# Reading a nanobody interface with a Tll0287-like protein

The target, a Tll0287-like domain-containing protein from Schleiferiaceae: MKKYAVFLVLLSFILFYKCGQNASDASEETQSQFTGQARIDAQKIVSVAQSALLAELQKGLEGGDPAKAVTYCNERAYPVTDSLSKHFGVMIRRVALKYRNPANKPDSIETAVLQHMAELSAKGQIPPAQTIDLFDGYIRHFEPIIMKPLCLNCHGVRERGDIAPATMDEIRKRYPDDRAYDFNLNELRGAWVVYMAANSAPDQKNK

The starting nanobody: QVQLQESGGGLVQAGGSLRLSCAASGNTVSLYDMGWYRQAPGKEREFVAAILRDDTTYYADSVKGRFTISRDNAKNTVYLQMNSLKPEDTAVYYCASGSNGYWGQGTQVTVSS

The two are predicted to dock like this:
Amino acid sequence: MKKYAVFLVLLSFILFYKCGQNASDASEETQSQFTGQARIDAQKIVSVAQSALLAELQKGLEGGDPAKAVTYCNERAYPVTDSLSKHFGVMIRRVALKYRNPANKPDSIETAVLQHMAELSAKGQIPPAQTIDLFDGYIRHFEPIIMKPLCLNCHGVRERGDIAPATMDEIRKRYPDDRAYDFNLNELRGAWVVYMAANSAPDQKNK
Amino acid sequence: QVQLQESGGGLVQAGGSLRLSCAASGNTVSLYDMGWYRQAPGKEREFVAAILRDDTTYYADSVKGRFTISRDNAKNTVYLQMNSLKPEDTAVYYCASGSNGYWGQGTQVTVSS
Repeated sequence: MKKYAVFLVLLSFILFYKCGQNASDASEETQSQFTGQARIDAQKIVSVAQSALLAELQKGLEGGDPAKAVTYCNERAYPVTDSLSKHFGVMIRRVALKYRNPANKPDSIETAVLQHMAELSAKGQIPPAQTIDLFDGYIRHFEPIIMKPLCLNCHGVRERGDIAPATMDEIRKRYPDDRAYDFNLNELRGAWVVYMAANSAPDQKNK
Repeated sequence: QVQLQESGGGLVQAGGSLRLSCAASGNTVSLYDMGWYRQAPGKEREFVAAILRDDTTYYADSVKGRFTISRDNAKNTVYLQMNSLKPEDTAVYYCASGSNGYWGQGTQVTVSS
């Protein structure tokens, strides 16, 4: 009996924190409520996708050879993100202004968001994640990807020696039009983008 | 029900300026992300500019530095200031509001060389 009372109190505090957070979001207007939930859902999706790609990278590095990791991740990254896109019923992409894989080339809207994030990063600010609805049938959630020390092995400054010659050879072989090098720590590398269907909006004459 | 009404289009010589307005009814400009799109004959509708509820702005590469999106919450109106206009800016310009799926009827902008 006494242990159930303690658990009920703790559960109540946990629910209160969650309710307080959700109540704040729910006090906003209809679009704010909708994009608020889409933001939460997309953040979870990005976390899962990021963890899955990290696991593939770790498999590729098991031999301690970043050049072999490039080959492995080249073969695995798209199948992993495609599978997760199907699982969640969304489209998951990574995009960058300086992209390695041509499939990660941003479109006009993605470019505009990435440029804004890059401008903030250049001023020493951490770009915030953004969830936007621009009436083309999709809500887009952008999560910035910031350069971390591990990223330097494949995206770092070439003249500084951040990228081993064997790694550069494999990158050039797999990605002949690669632009994704000469990044420093804490620079904007790119962004995750999650496309979710815009719901509840009435079908419009212009469609 | 939300309605959006664009105005301010017209004919202008290259290098000139126009200001488009988008008046919203039944909706407040401060509560939704707002955007401008354009469609030239025979082309797909393309993104021009957006202003988010937190005043963050985004611009297509083709207009960045020449166009400015803004809003006046008291007038429930979004603006597109278009400077240094080029013939390739000729299009019907549409205002759009987030999540509610409504588009205006459009306003014609014609830039002569």

The site includes a target helix carrying Ile109, Ala112, Val113 and His116, a strand and loop from Gln130 to Asp136, and a stretch around Gln31. Numbering is sequential along each chain and follows no antibody scheme. All structures and outcomes here are computed, not measured.

## CDR1 and its neighbouring loops

What happens when the binder takes D33G in CDR1, with G98Y and S99P in CDR3? The result is a large predicted loss. Binder Ser99 originally hydrogen-bonds to target Asp133 through both backbone and side chain, and proline can donate neither bond. That may contribute, but the variant has no reliable placement to inspect.

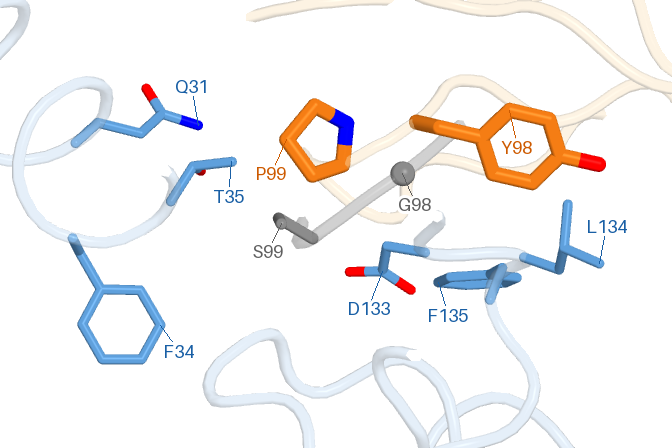
S99P and G98Y near target Gln31, Asp133 and Phe135, with old side chains gray, new ones orange and target residues blue. The close-ups each come from a single predicted structure, whose polar contacts are dashed; a bond that most other predictions lack is treated as absent in the text.

How about Y32H and D33N in CDR1, with T56I in CDR2? This variant is expected to be a stronger binder and becomes the baseline. Where binder Asp33 only grazes the target, Asn33 hydrogen-bonds to the backbone of target Asp133 and rests against Phe135. A neutral amide plausibly suits this acidic neighbour better than another negative charge.

Binder Ile56 keeps threonine's contact with target His116, while His32 gives up packing on target Gln31 and binder Ser99 loses a bond to target Asp133. No swap can be credited alone.

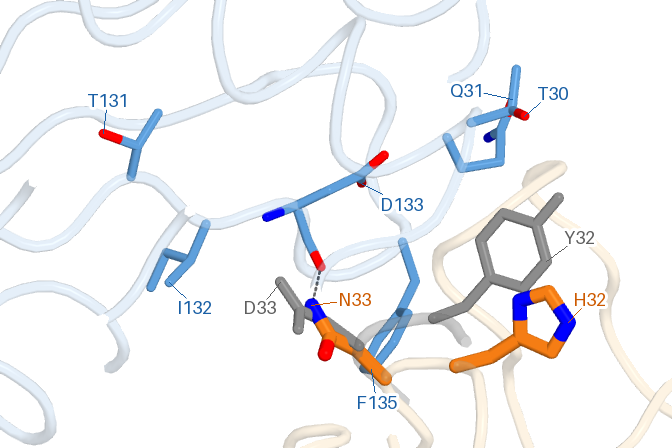
D33N and Y32H near target Gln31, Asp133 and Phe135.

What do H32D, N33R and I56S do at those same positions? They bring a large predicted loss, with no dependable arrangement of the complex. Arginine may be too long to reproduce binder Asn33's bond to the target backbone, and serine offers target His116 less surface than isoleucine.

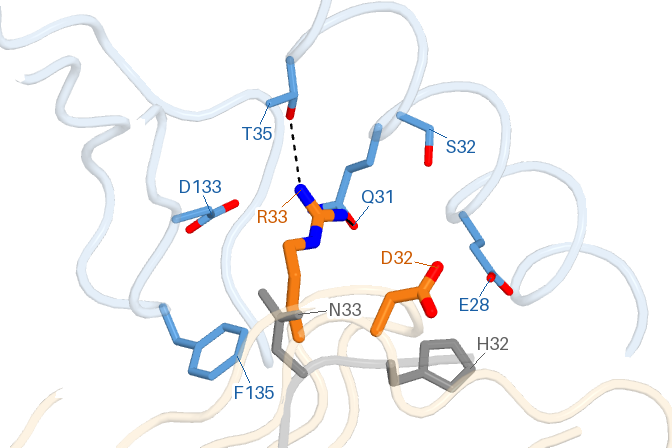
N33R and H32D near target Glu28, Gln31, Asp133 and Phe135.

## Around target His116 and Phe135

Suppose I56T restores the CDR2 threonine while A96N changes CDR3? A weaker binder is expected. Thr56 still lies against target His116, but the nanobody shifts. Its Asn96 only brushes target Phe135, its Asn33 and Trp103 stop packing on that ring, and Asn33 loses its hydrogen bond. A larger, polar residue may fit poorly where alanine meets the ring.

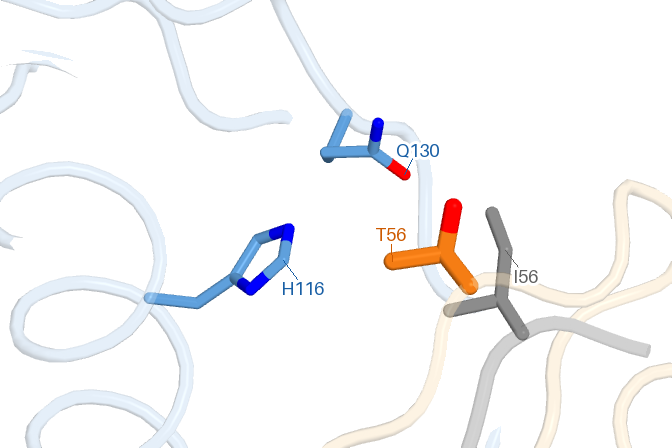
I56T beside target His116 and Gln130.

How does I56Q fare alongside S97T in CDR3? The pair gives a predicted loss. Binder Gln56 keeps the packing on target His116 and even adds a hydrogen bond to it. Position 97 remains marginal, while binder Trp103 loses its packing on target Phe135. An added hydrogen bond need not improve the interface as a whole.

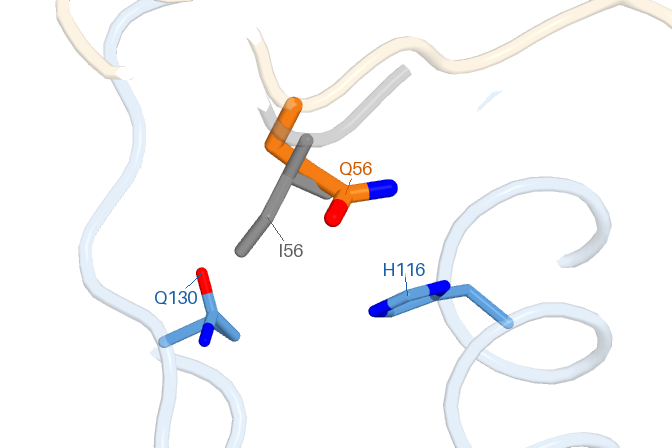
I56Q beside target His116 and Gln130.

And two CDR2 swaps, I56N and Y58H? The variant is expected to be a much weaker binder, and its position is uncertain. In the baseline, binder Tyr58 covers target Ala112, Val113 and His116 and hydrogen-bonds to Gln130. More polar replacements probably serve this largely nonpolar helix face less well.

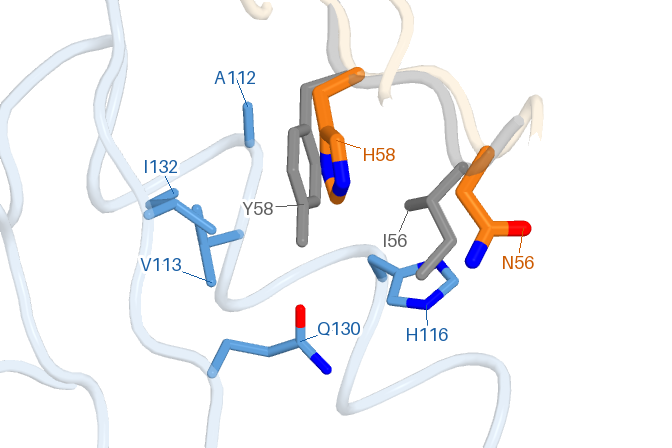
Y58H and I56N overlaid on the baseline pose, near target Ala112, Val113 and His116.

What follows from N33L and G35Q in CDR1, together with A96R? A large predicted loss follows, without a trustworthy pose. All three binder positions lie near target Phe135, so crowding is a reasonable guess. Leucine also lacks asparagine's hydrogen-bonding amide.

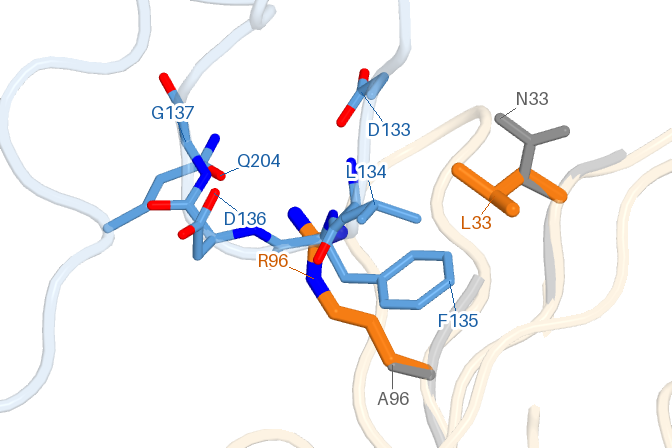
N33L and A96R overlaid on the baseline pose, near target Asp133, Phe135 and Asp136.

Where do Y58P and S99K lead? They lead to a large predicted loss. The nanobody shifts, with Pro58 meeting target Ile109 instead of tyrosine's patch, and Lys99 touching target Phe34. New hydrogen bonds reach target Gln130 and Ser108, but binder framework residues Asp61 and Lys64 lose their bonds to target Gln115, and Lys64 its salt bridge to target Glu119. Proline may distort the backbone that positions them.

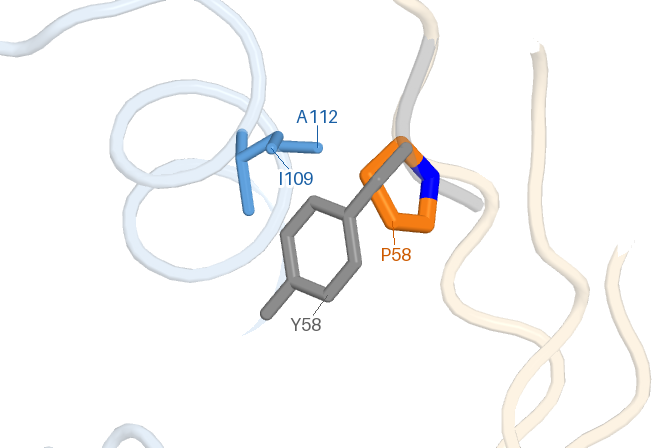
Y58P near target Ile109 and Ala112, with the old binder overlaid on the new pose.

## The target's strand and adjoining loop

What about L52I and R53Q in CDR2, with G98K? Binding is expected to be much weaker, and no clear pose emerges. The original residues touch the target only lightly, so lost contacts explain little. Binder Gly98, beside target Asp133 and Phe135, may have no room for a side chain.

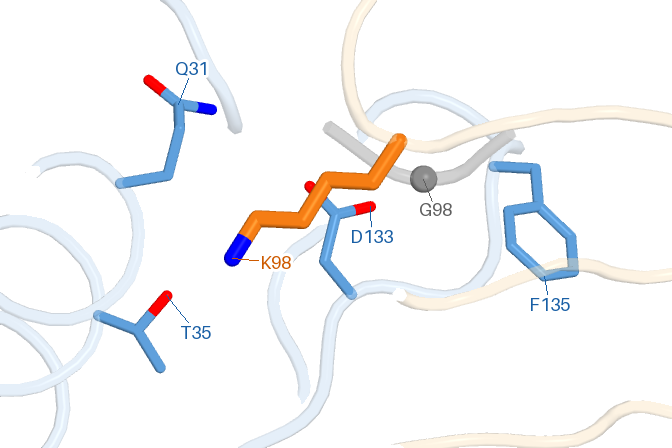
G98K overlaid on the baseline pose, near target Gln31, Asp133 and Phe135.

How does one swap in each CDR play out: L31N, Y59L and A96D? The predicted loss is large, leaving the placement unresolved. Binder Leu31 and Tyr59 make little contact in the baseline, whereas Ala96 sits against target Phe135. Aspartate there would put a charge beside a nonpolar ring and near target Asp136, a likely cost.

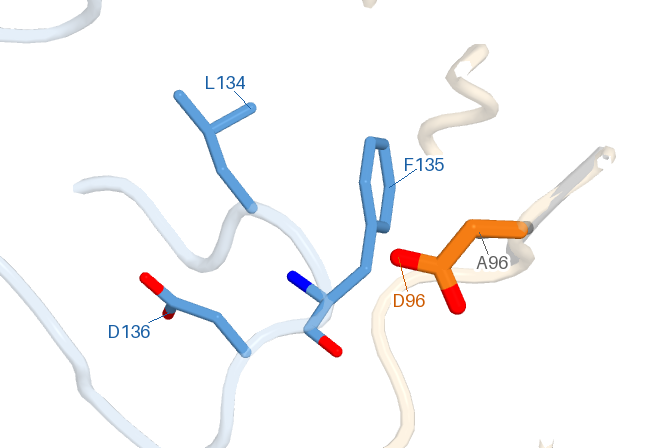
A96D overlaid on the baseline pose, near target Leu134, Phe135 and Asp136.

## The helix face and the stretch around target Gln31

What if I56A and Y58V accompany S99K? The variant is expected to be a weaker binder. Both smaller residues still meet the target helix, binder Lys99 reaches target Gln31, and binder Phe47 gains contact with target Leu134. However, the hydrogen bonds from binder Tyr58 and Asn33 disappear, which may outweigh the new packing.

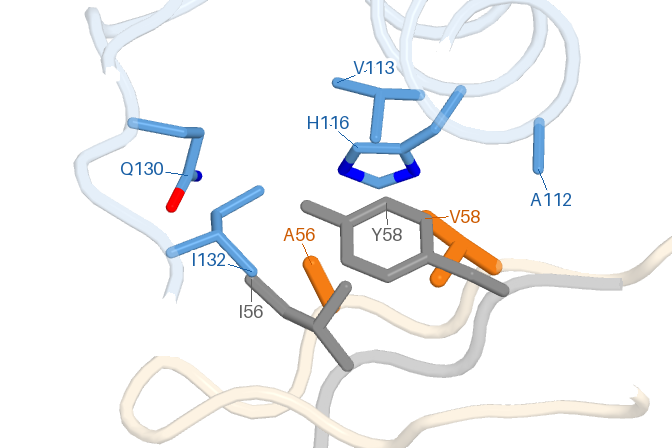
Y58V and I56A near target Ala112, Val113 and His116.

Does pairing N33I with S99N change the picture? It produces a large predicted loss and no credible complex. Binder Ser99 has little contact to lose, so suspicion falls on position 33, where isoleucine's side chain cannot bond to the backbone of target Asp133.

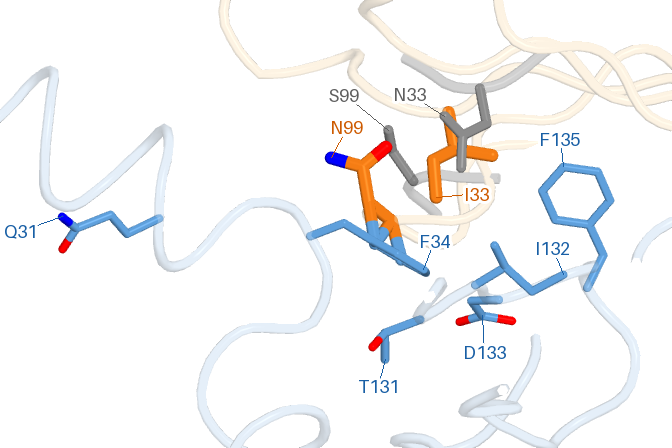
N33I and S99N near target Gln31, Asp133 and Phe135.

What should we expect from Y58G and Y59K, with G101D in CDR3? A much weaker binder is predicted, with no settled placement. Binder Tyr59 and Gly101 scarcely engage the target, but glycine at 58 removes the entire side chain covering target Ala112 and Val113, a plausible cause.

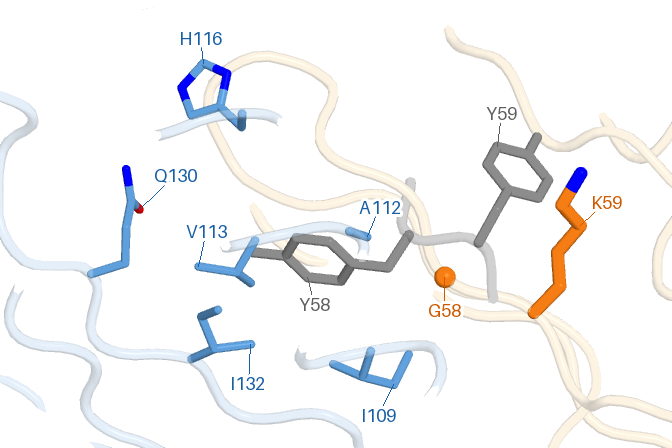
Y58G and Y59K near target Ile109, Ala112, Val113 and His116.

And Y58N with G101S? This is also a large predicted loss, again without a reliable structure. Asparagine is probably too polar for tyrosine's patch on the helix, although replacing binder Gly101 could separately disturb the shape of CDR3.

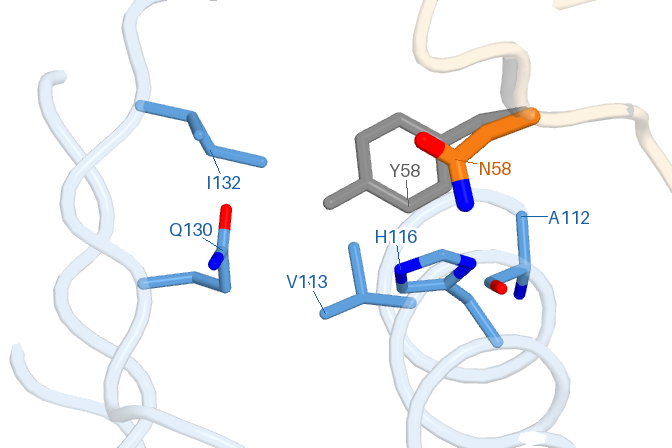
Y58N overlaid on the baseline pose, near target Ala112, Val113 and His116.

How do Y58L and S99Y fare together? They give a predicted gain, and both enter the baseline. Binder Leu58 keeps the nonpolar contact with target Ala112 and Val113 while giving up His116 and the bond to Gln130. Binder Tyr99 lies against target Gln31 and Phe34, where serine offered little. The aromatic ring at 58 thus seems dispensable, at least in this pairing.

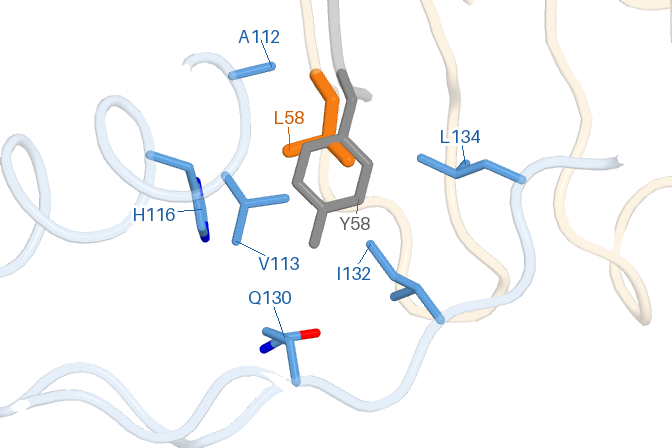
Y58L near target Ala112, Val113, His116 and Gln130.

What comes of R53E and T57L in CDR2, with Y99K? This variant is expected to be a stronger binder and is carried forward. Where binder Arg53 only skims target Ser32, Glu53 hydrogen-bonds to its backbone and side chain and packs against target Gln31. Binder Lys99 keeps contact with target Phe34 and forms a salt bridge with Glu29, a pairing suited to its long carbon chain and charged tip.

Binder Leu57, like threonine before it, makes no steady contact, while the backbones of binder Leu31 and Asn33 gain bonds to target Gln31. Lys99 also appears in variants with predicted losses, so the credit belongs to the combination.

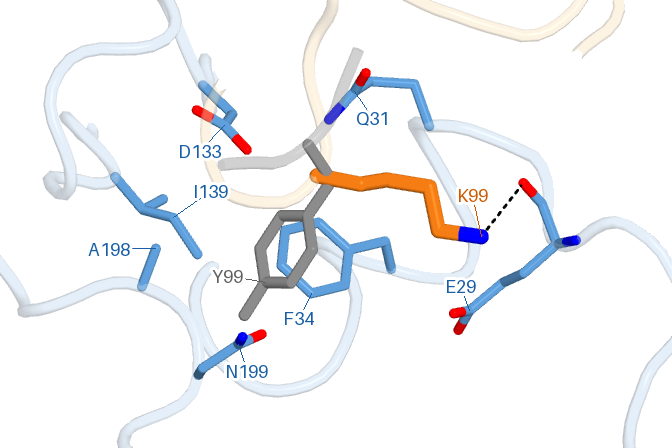
Y99K near target Glu29, Gln31 and Phe34.

## The whole interface

This last variant is the best overall, a large predicted gain over the start, and its interface is modelled with confidence. It carries Y32H, D33N, R53E, T56I, T57L, Y58L and S99K.

Its sequence: QVQLQESGGGLVQAGGSLRLSCAASGNTVSLHNMGWYRQAPGKEREFVAAILEDDILLYADSVKGRFTISRDNAKNTVYLQMNSLKPEDTAVYYCASGKNGYWGQGTQVTVSS

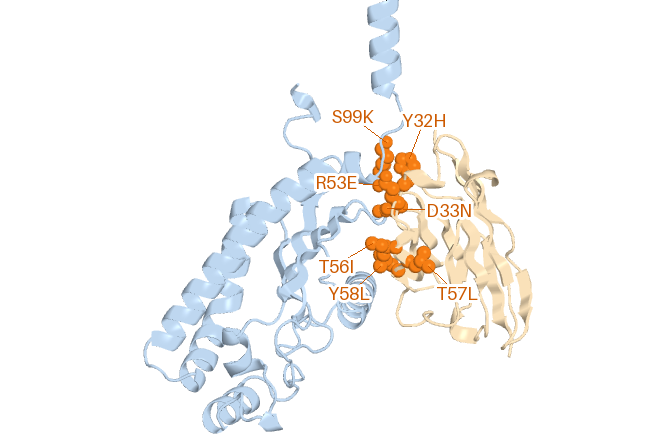
The final complex, with the target pale blue, the binder pale orange and side chains changed from the start as orange spheres.

So what does this target want? Since the swaps come in groups, each preference is an inference. Around target Phe135, the predictions favor a binder with Asn33 bonding to the target backbone, small residues at 96 and 98, and framework Tyr37 and Trp103 against the ring.

Along the target helix, they favor nonpolar binder residues Phe47, Ile56 and Leu58, with Asp61 and Lys64 supplying polar links to target Gln115 and Glu119. Near target Gln31, they favor a hydrogen-bond acceptor such as binder Glu53, and a side chain at 99 long enough to reach target Phe34.

They disfavor combinations that replace binder Asn33, add bulk or charge at 96 or 98, or put glycine, proline, histidine or asparagine at 58.